The target is a STAS/SEC14 domain-containing protein from a Candidatus Thermofonsia Clade 1 bacterium.

Target sequence: MPISLDPHVAQKILFQRYVAPVNPEEDMLAAVQAIRDFAQQVQGNFFVISDARQFPVTFDVLVEALDLVRRQLVGVPVRFVVIGTDEMIRLAAEAIAQRQYGGFEAGKVFATDQEAFAYCLAELQKTA

Starting minibinder sequence: MTEEEMKKRAKELYEEIDKRKPTLEELVELTKEFDLSNKELNILMEEYFKELSKEQIVTIFQVQLDKKANQ

In silico complex, binder last:
Amino acid sequence: MPISLDPHVAQKILFQRYVAPVNPEEDMLAAVQAIRDFAQQVQGNFFVISDARQFPVTFDVLVEALDLVRRQLVGVPVRFVVIGTDEMIRLAAEAIAQRQYGGFEAGKVFATDQEAFAYCLAELQKTA
Amino acid sequence: MTEEEMKKRAKELYEEIDKRKPTLEELVELTKEFDLSNKELNILMEEYFKELSKEQIVTIFQVQLDKKANQ
Repeated sequence: MPISLDPHVAQKILFQRYVAPVNPEEDMLAAVQAIRDFAQQVQGNFFVISDARQFPVTFDVLVEALDLVRRQLVGVPVRFVVIGTDEMIRLAAEAIAQRQYGGFEAGKVFATDQEAFAYCLAELQKTA
Repeated sequence: MTEEEMKKRAKELYEEIDKRKPTLEELVELTKEFDLSNKELNILMEEYFKELSKEQIVTIFQVQLDKKANQ
């Protein structure tokens, strides 16, 4: 399991942590299915926090992930943020910001769990 | 295709970018013409990330997303 799940149903936040090398096709499909499963447990907008600090996300993984998100998460009120310092992640976030699709927000990149979690909680309170 | 062959194709795209100094619109067409695989583009980014502008990297990313949307 190269992507470890840490669901926080009460807060409407799902962590997806990259803890091993990722196969772009198989593992991204599993990650997207986990988001769909989490969406069934919460109501309204929710966040996925992707933690890429341990294993950086490569260009090919990012392309596959974003393609699956736009194909398979249409109408799902999910918003994404990333934990990581890799500049490639920041540029991918900028690319998807220019191509927002319904419930997807332009990703933000944070350095720590605490920063990402606090941001997500504050954003969710704005839409309550 | 071997890793060395993929590195050569990635290098060729970079060299065309460096030589032609394309606009972002021209870069879209150049990227489509070369039609690199995601693995080849992975190498392009690993080897030439610092040599490409932020806007060029975003443009190449968007071309690949559009390509997958049409598949």

All structures and binding outcomes here are computed predictions, and none comes from an experiment.

## Mutant 1: L41->M and N42->W

Both mutations fall in the binder's third helix, where L41 rests against target F59 and N42 hydrogen-bonds to the backbone of target F59 and D60. Predicted affinity is far lower, and the mutant cannot be placed reliably on the target. A bulky tryptophan probably cannot reproduce asparagine's close backbone bonds, although the methionine may share the blame. The starting design remains the parent.

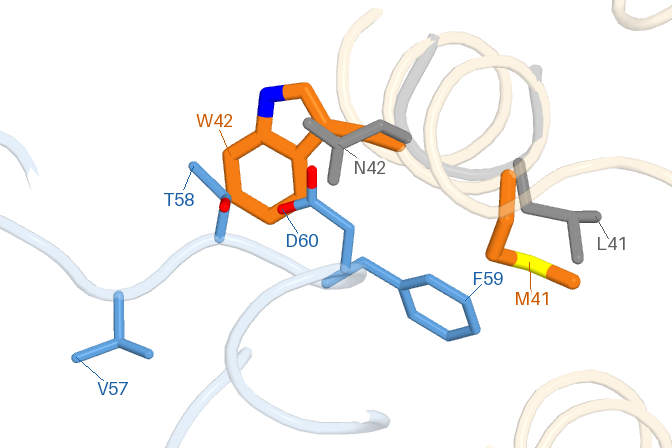
L41->M and N42->W are overlaid on the parent's pose, with old side chains gray, new ones orange, and target V57, T58, F59 and D60 blue. These views use one predicted model apiece and draw its polar contacts as dashes; the text counts only contacts that most of the models share.

## Mutant 2: K54->I and L65->V

In the binder's fourth helix, K54 touches target L91, while L65 touches target L66 and hydrogen-bonds through its backbone to target R70. Changing them to isoleucine and valine is expected to reduce affinity sharply. No dependable binding mode emerges. Both new side chains branch next to the backbone, which helices tend to disfavor, and valine has less reach than leucine. Either mutation could be responsible, and neither is kept.

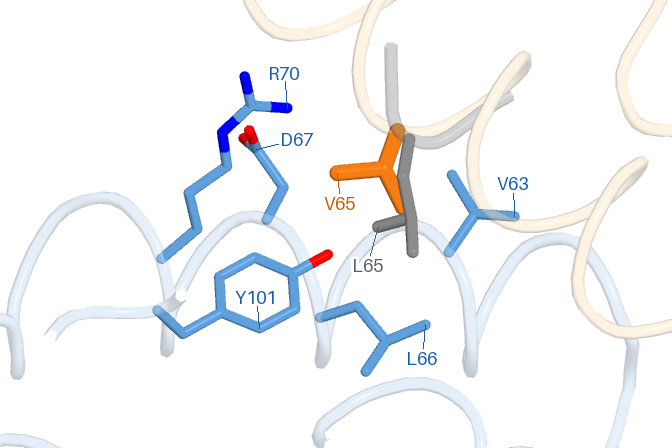
L65->V is shown with target V63, L66, D67, R70 and Y101.

## Mutant 3: F61->W

This mutation enlarges a fourth-helix ring that sits among target F59, L62, V63, A92 and A95. The mutant is a much poorer predicted binder and is set aside. Its position on the target becomes uncertain. Tryptophan preserves aromatic character, so the likely problem is that its double ring is too large for this hydrophobic pocket.

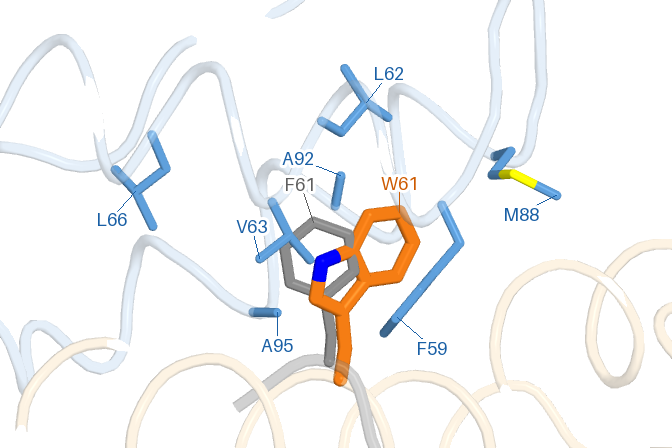
F61->W appears among target F59, L62, V63, M88, A92 and A95.

## Mutant 4: L65->Q

Binder L65, which lies against target L66 and bonds through its backbone to target R70, now changes alone. Glutamine is predicted to be very harmful, and no convincing complex forms in the model. Its backbone could in principle make the same hydrogen bond, which suggests that the nonpolar side chain matters in its own right. The parent keeps leucine.

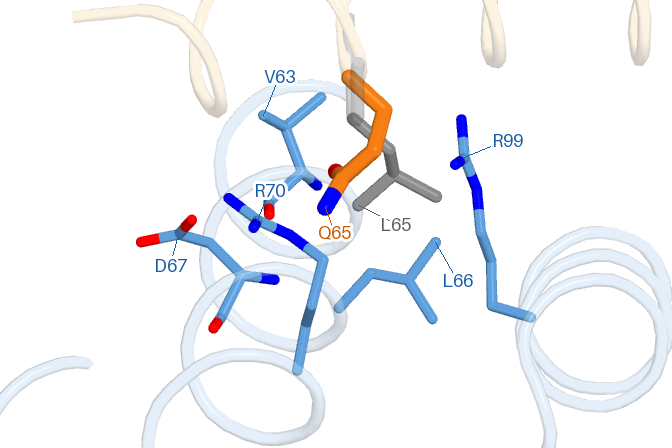
L65->Q is drawn beside target V63, L66, D67, R70 and R99.

## Mutant 5: L41->G and F61->I

One mutation removes the side chain of binder L41, a neighbor of target F59. The other shrinks binder F61, in the pocket of target F59, L62, V63, A92 and A95. Together they are expected to enhance affinity, and this mutant becomes the parent.

G41 only grazes target F59, while I61 meets target F59, L91 and A95. Farther along, binder D66 gains a hydrogen bond and packing with target Y101. Less bulk around target F59 may let the helices settle more comfortably, but this comparison cannot tell which mutation helps.

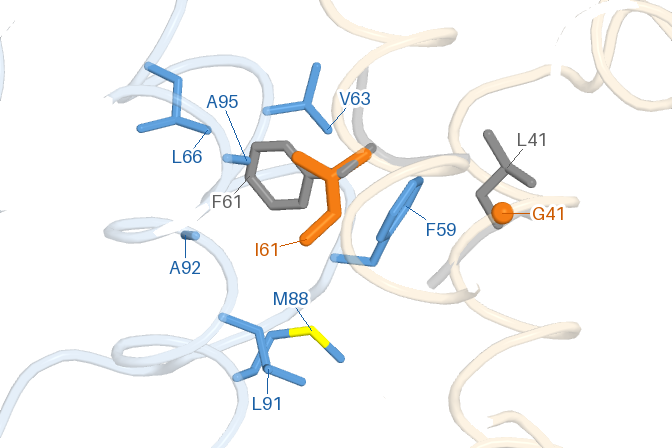
L41->G and F61->I are shown with target F59, V63, M88, L91, A92 and A95.

## Mutant 6: L65->F

In the new parent, binder L65 contacts target L66, D67, R70 and Y101. With phenylalanine in its place, predicted affinity is lower, so leucine stays. The ring reaches the same residues, but the backbone bond to target R70 disappears. Elsewhere, binder N42 loses a hydrogen bond to target D60, and binder D66 gains a salt bridge to target R99. The larger group seems to preserve hydrophobic contact while nudging the interface out of alignment.

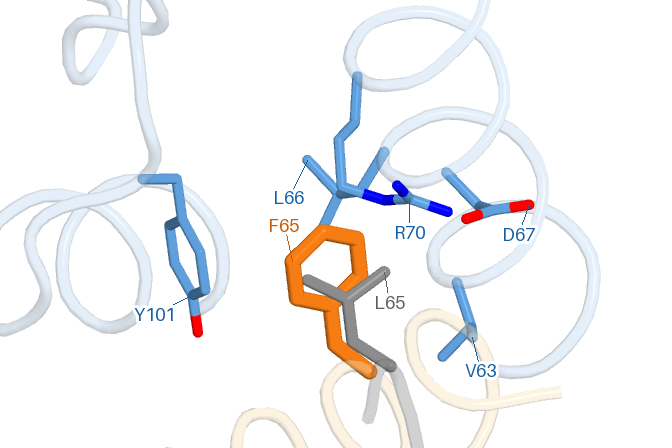
L65->F appears with target V63, L66, D67, R70 and Y101.

## Mutant 7: V58->I and Q62->S

These positions lie one turn apart on the binder's fourth helix. V58 touches target L91, E94 and A95, while Q62 hydrogen-bonds to target Q98 and the A95 backbone and leans on target Y101. The pair is predicted to be strongly harmful and is dropped.

I58 keeps valine's partners, but S62 merely contacts target R99. Serine is probably too short to make glutamine's hydrogen bonds, though extra bulk at binder position 58 could also disturb the fit.

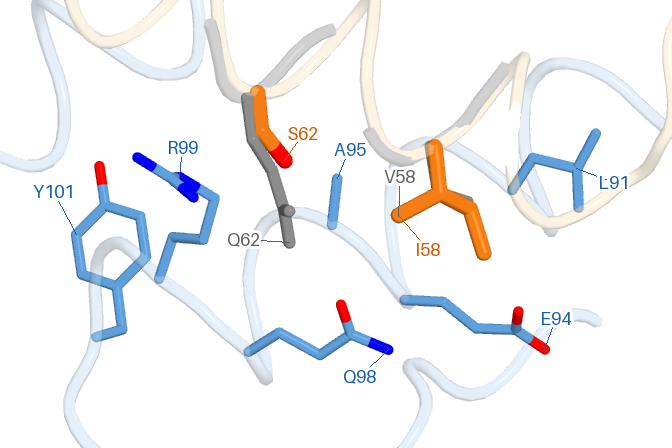
V58->I and Q62->S are drawn with target L91, E94, A95, Q98, R99 and Y101.

## Mutant 8: D66->P

Proline replaces binder D66, which sits late in the fourth helix, touching and hydrogen-bonding to target Y101. Predicted affinity is much lower, and aspartate is retained. P66 makes no lasting contact, and binder K68 loses both its salt bridge to target E64 and its contact with target D67. Proline lacks the backbone hydrogen that a helix needs, so a local distortion could explain why the damage spreads.

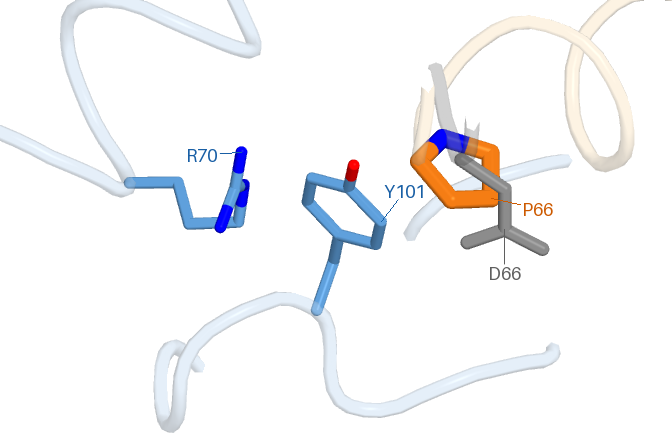
D66->P is shown near target R70 and Y101.

## Mutant 9: N42->F and Q64->P

Binder N42 hydrogen-bonds to target D60 and to the backbone of target F59 and D60. Binder Q64, on the fourth helix, lies against target F59 and V63. Substituting phenylalanine and proline gives a far poorer predicted binder, with no trustworthy placement on the target. Phenylalanine's side chain cannot supply those bonds, and proline may kink the helix, so either could suffice. The parent is unchanged.

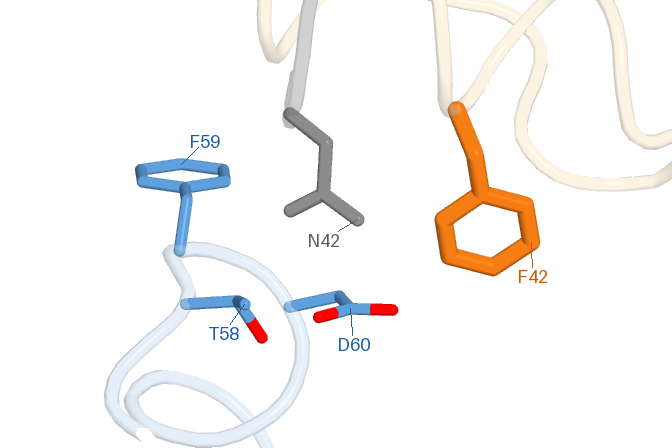
N42->F is overlaid on the parent's pose beside target T58, F59 and D60.

## Mutant 10: F49->A and Q62->E

Binder F49, on the third helix, covers target E87, M88 and L91, while binder Q62 engages target A95, Q98 and Y101. Trimming the first and charging the second is expected to reduce affinity, and neither mutation is carried forward.

A49 has no persistent partner, and E62 trades glutamine's hydrogen bonds for a salt bridge to target R99. Binder V58 and I61 also lose touch with target L91. The new charge pair apparently fails to offset these losses, whose separate costs are unknown.

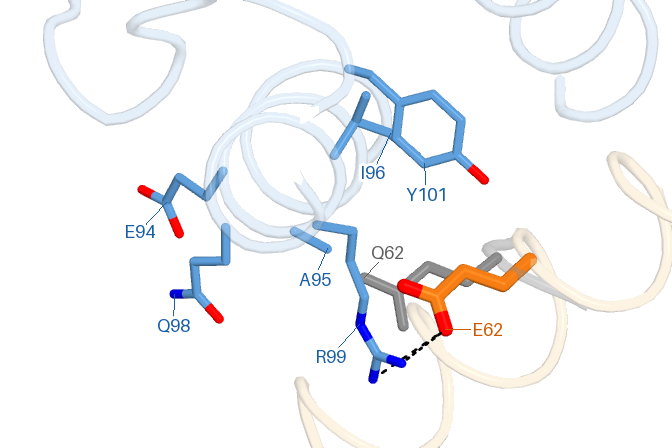
Q62->E appears with target E94, A95, I96, Q98, R99 and Y101.

## Mutant 11: I57->M

Binder I57, a fourth-helix residue resting on target L91, gives way to another hydrophobic side chain. The swap is predicted to be very harmful and is discarded. M57 still reaches target L91, but binder F49 loses target M88 and L91, and binder V58 also parts from L91. Isoleucine's compact shape may support its neighbors in a way that the longer, more flexible methionine does not.

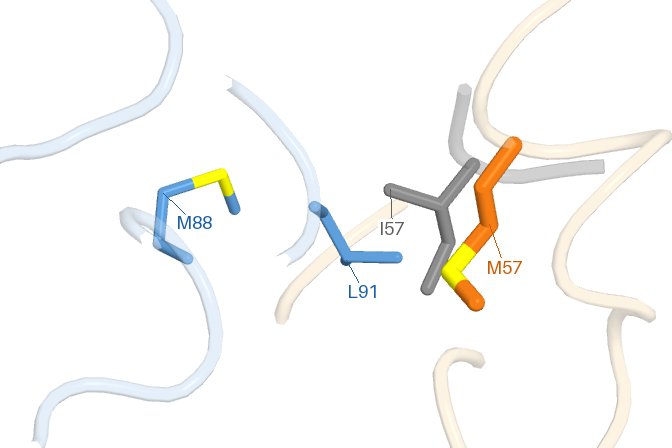
I57->M is drawn next to target M88 and L91.

## Mutant 12: I61->Q

This mutation puts a polar amide where binder I61 meets target F59, L91 and A95. Predicted affinity is far lower, so the parent stands. The model finds no reliable bound arrangement. Burying an amide means stripping away its water, and this nonpolar pocket probably offers no hydrogen bonds in return.

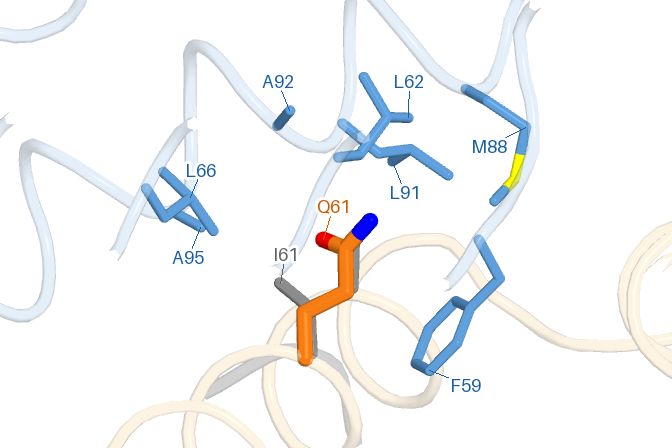
I61->Q is shown among target F59, L62, L66, M88, L91, A92 and A95.

## Mutant 13: N42->Q and K50->D

Binder N42, bonded to the target's F59 and D60, grows by one methylene group. Binder K50, also on the third helix but without a regular target partner, reverses its charge. The result is a poorer predicted binder and is not kept.

Q42 still touches target D60 but hydrogen-bonds to target T58 instead, and D50 remains unengaged. The longer amide probably overshoots the backbone groups that suit asparagine, although an indirect effect of D50 cannot be excluded.

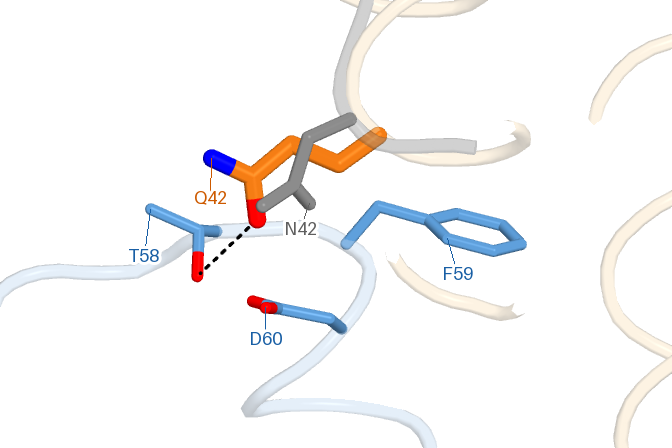
N42->Q appears beside target T58, F59 and D60.

## Mutant 14: K54->D

In the parent, binder K54 forms a salt bridge with target E87 and touches target L91. Reversing its charge is predicted to be helpful, and this mutant becomes the parent.

D54 keeps the contact with target L91 and pairs with target R90, despite lying near the like charge of target E87. Binder K68 also gains contact with target V63. This patch offers both charges, and the arginine may be the better partner. Aspartate also tends to suit the start of a helix, which could contribute.

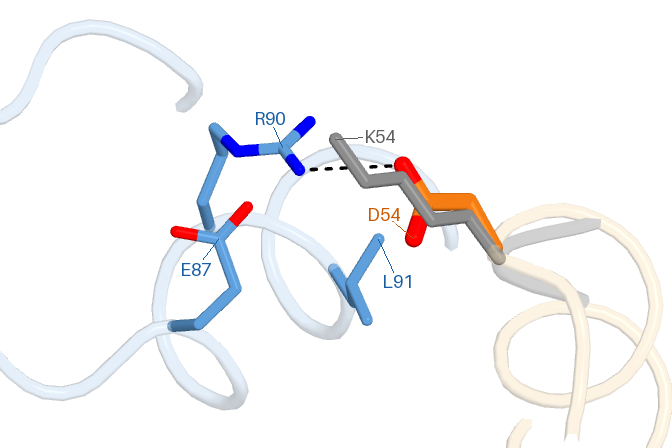
K54->D is drawn with target E87, R90 and L91.

## Mutant 15: L65->D

Aspartate replaces binder L65 amid target L66, D67, R70 and Y101. The mutation is expected to reduce affinity greatly and is rejected. No well-defined complex is predicted. Although target R70 might seem to invite an acid, aspartate gives up leucine's hydrophobic surface, as glutamine does, and may also be repelled by target D67.

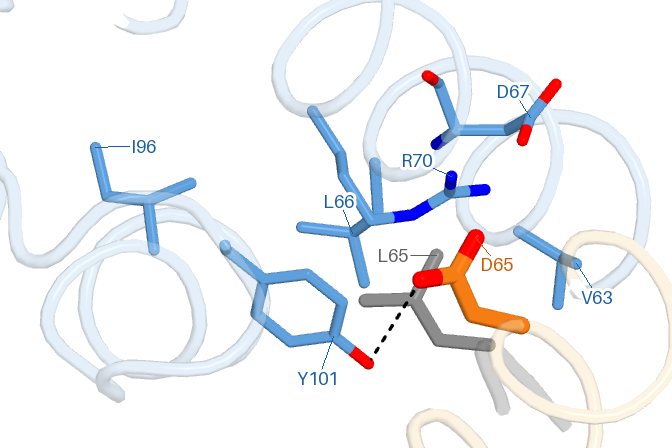
L65->D is shown with target V63, L66, D67, R70, I96 and Y101.

## Mutant 16: I61->F

Binder I61, now touching target F59, A92 and A95, returns to phenylalanine. Predicted affinity is higher, and the mutation is kept. The ring contacts target F59, L62, V63, M88 and A92, while binder N38 gains target V63. Phenylalanine seems to fill the pocket more fully than isoleucine, without tryptophan's excess bulk. This hints that L41->G drives the gain in mutant 5, although it is never tested alone.

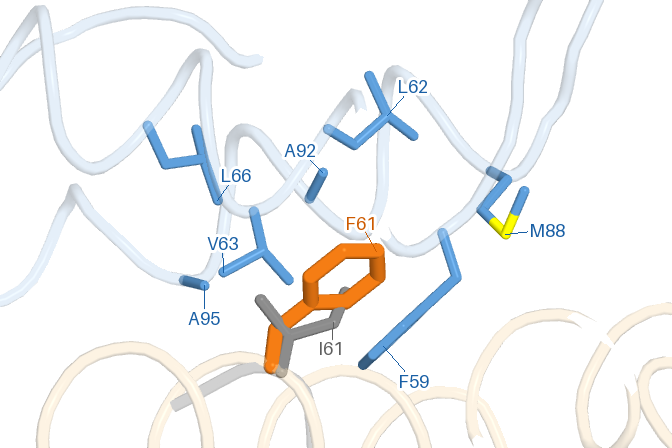
I61->F appears among target F59, L62, V63, L66, M88, A92 and A95.

## The final design

Mutant 16 is the best overall and a far better predicted binder than the starting design, with a confidently modelled interface. It differs from the start only by L41->G and K54->D.

Final sequence: MTEEEMKKRAKELYEEIDKRKPTLEELVELTKEFDLSNKEGNILMEEYFKELSDEQIVTIFQVQLDKKANQ

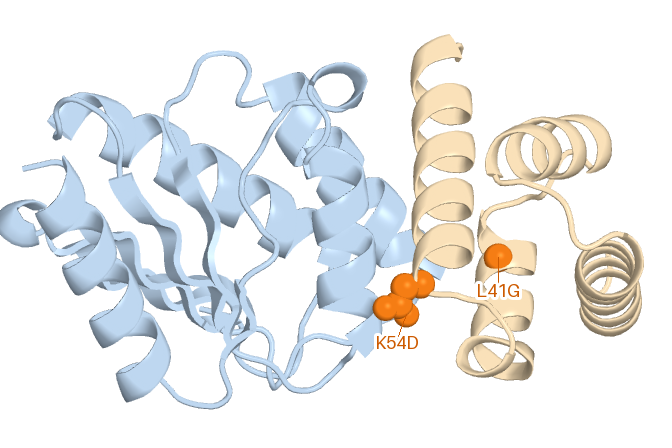
The whole final complex has the target in pale blue and the binder in pale orange, with orange spheres marking side chains that differ from the start.

## What this target wants

The predictions favor a closely fitted hydrophobic center. Binder position 61 does best with phenylalanine against target F59, L62, V63, M88 and A92, and position 65 with leucine beside target L66. Binder M45, F49, I57 and V58 extend this nonpolar surface over target M88 and L91, while binder I60 and Q64 flank target F59. Binder position 41 appears to need no side chain.

Around that center, the predictions favor polar groups with suitable reach. On the binder, these are asparagine at 42 for the backbone of target F59 and D60, glutamine at 62 for the backbone of target A95, aspartate at 54 for target R90, aspartate at 66 for target Y101, and lysine at 68 for target E64. The evidence for 41, 42, 49, 58 and 62 comes from paired mutations, and that for 45, 60 and 68 from modelled contacts alone.

The predictions argue against proline in the binder's fourth helix, polar or oversized side chains at 61 and 65, methionine at 57, and probably anything larger than asparagine at 42.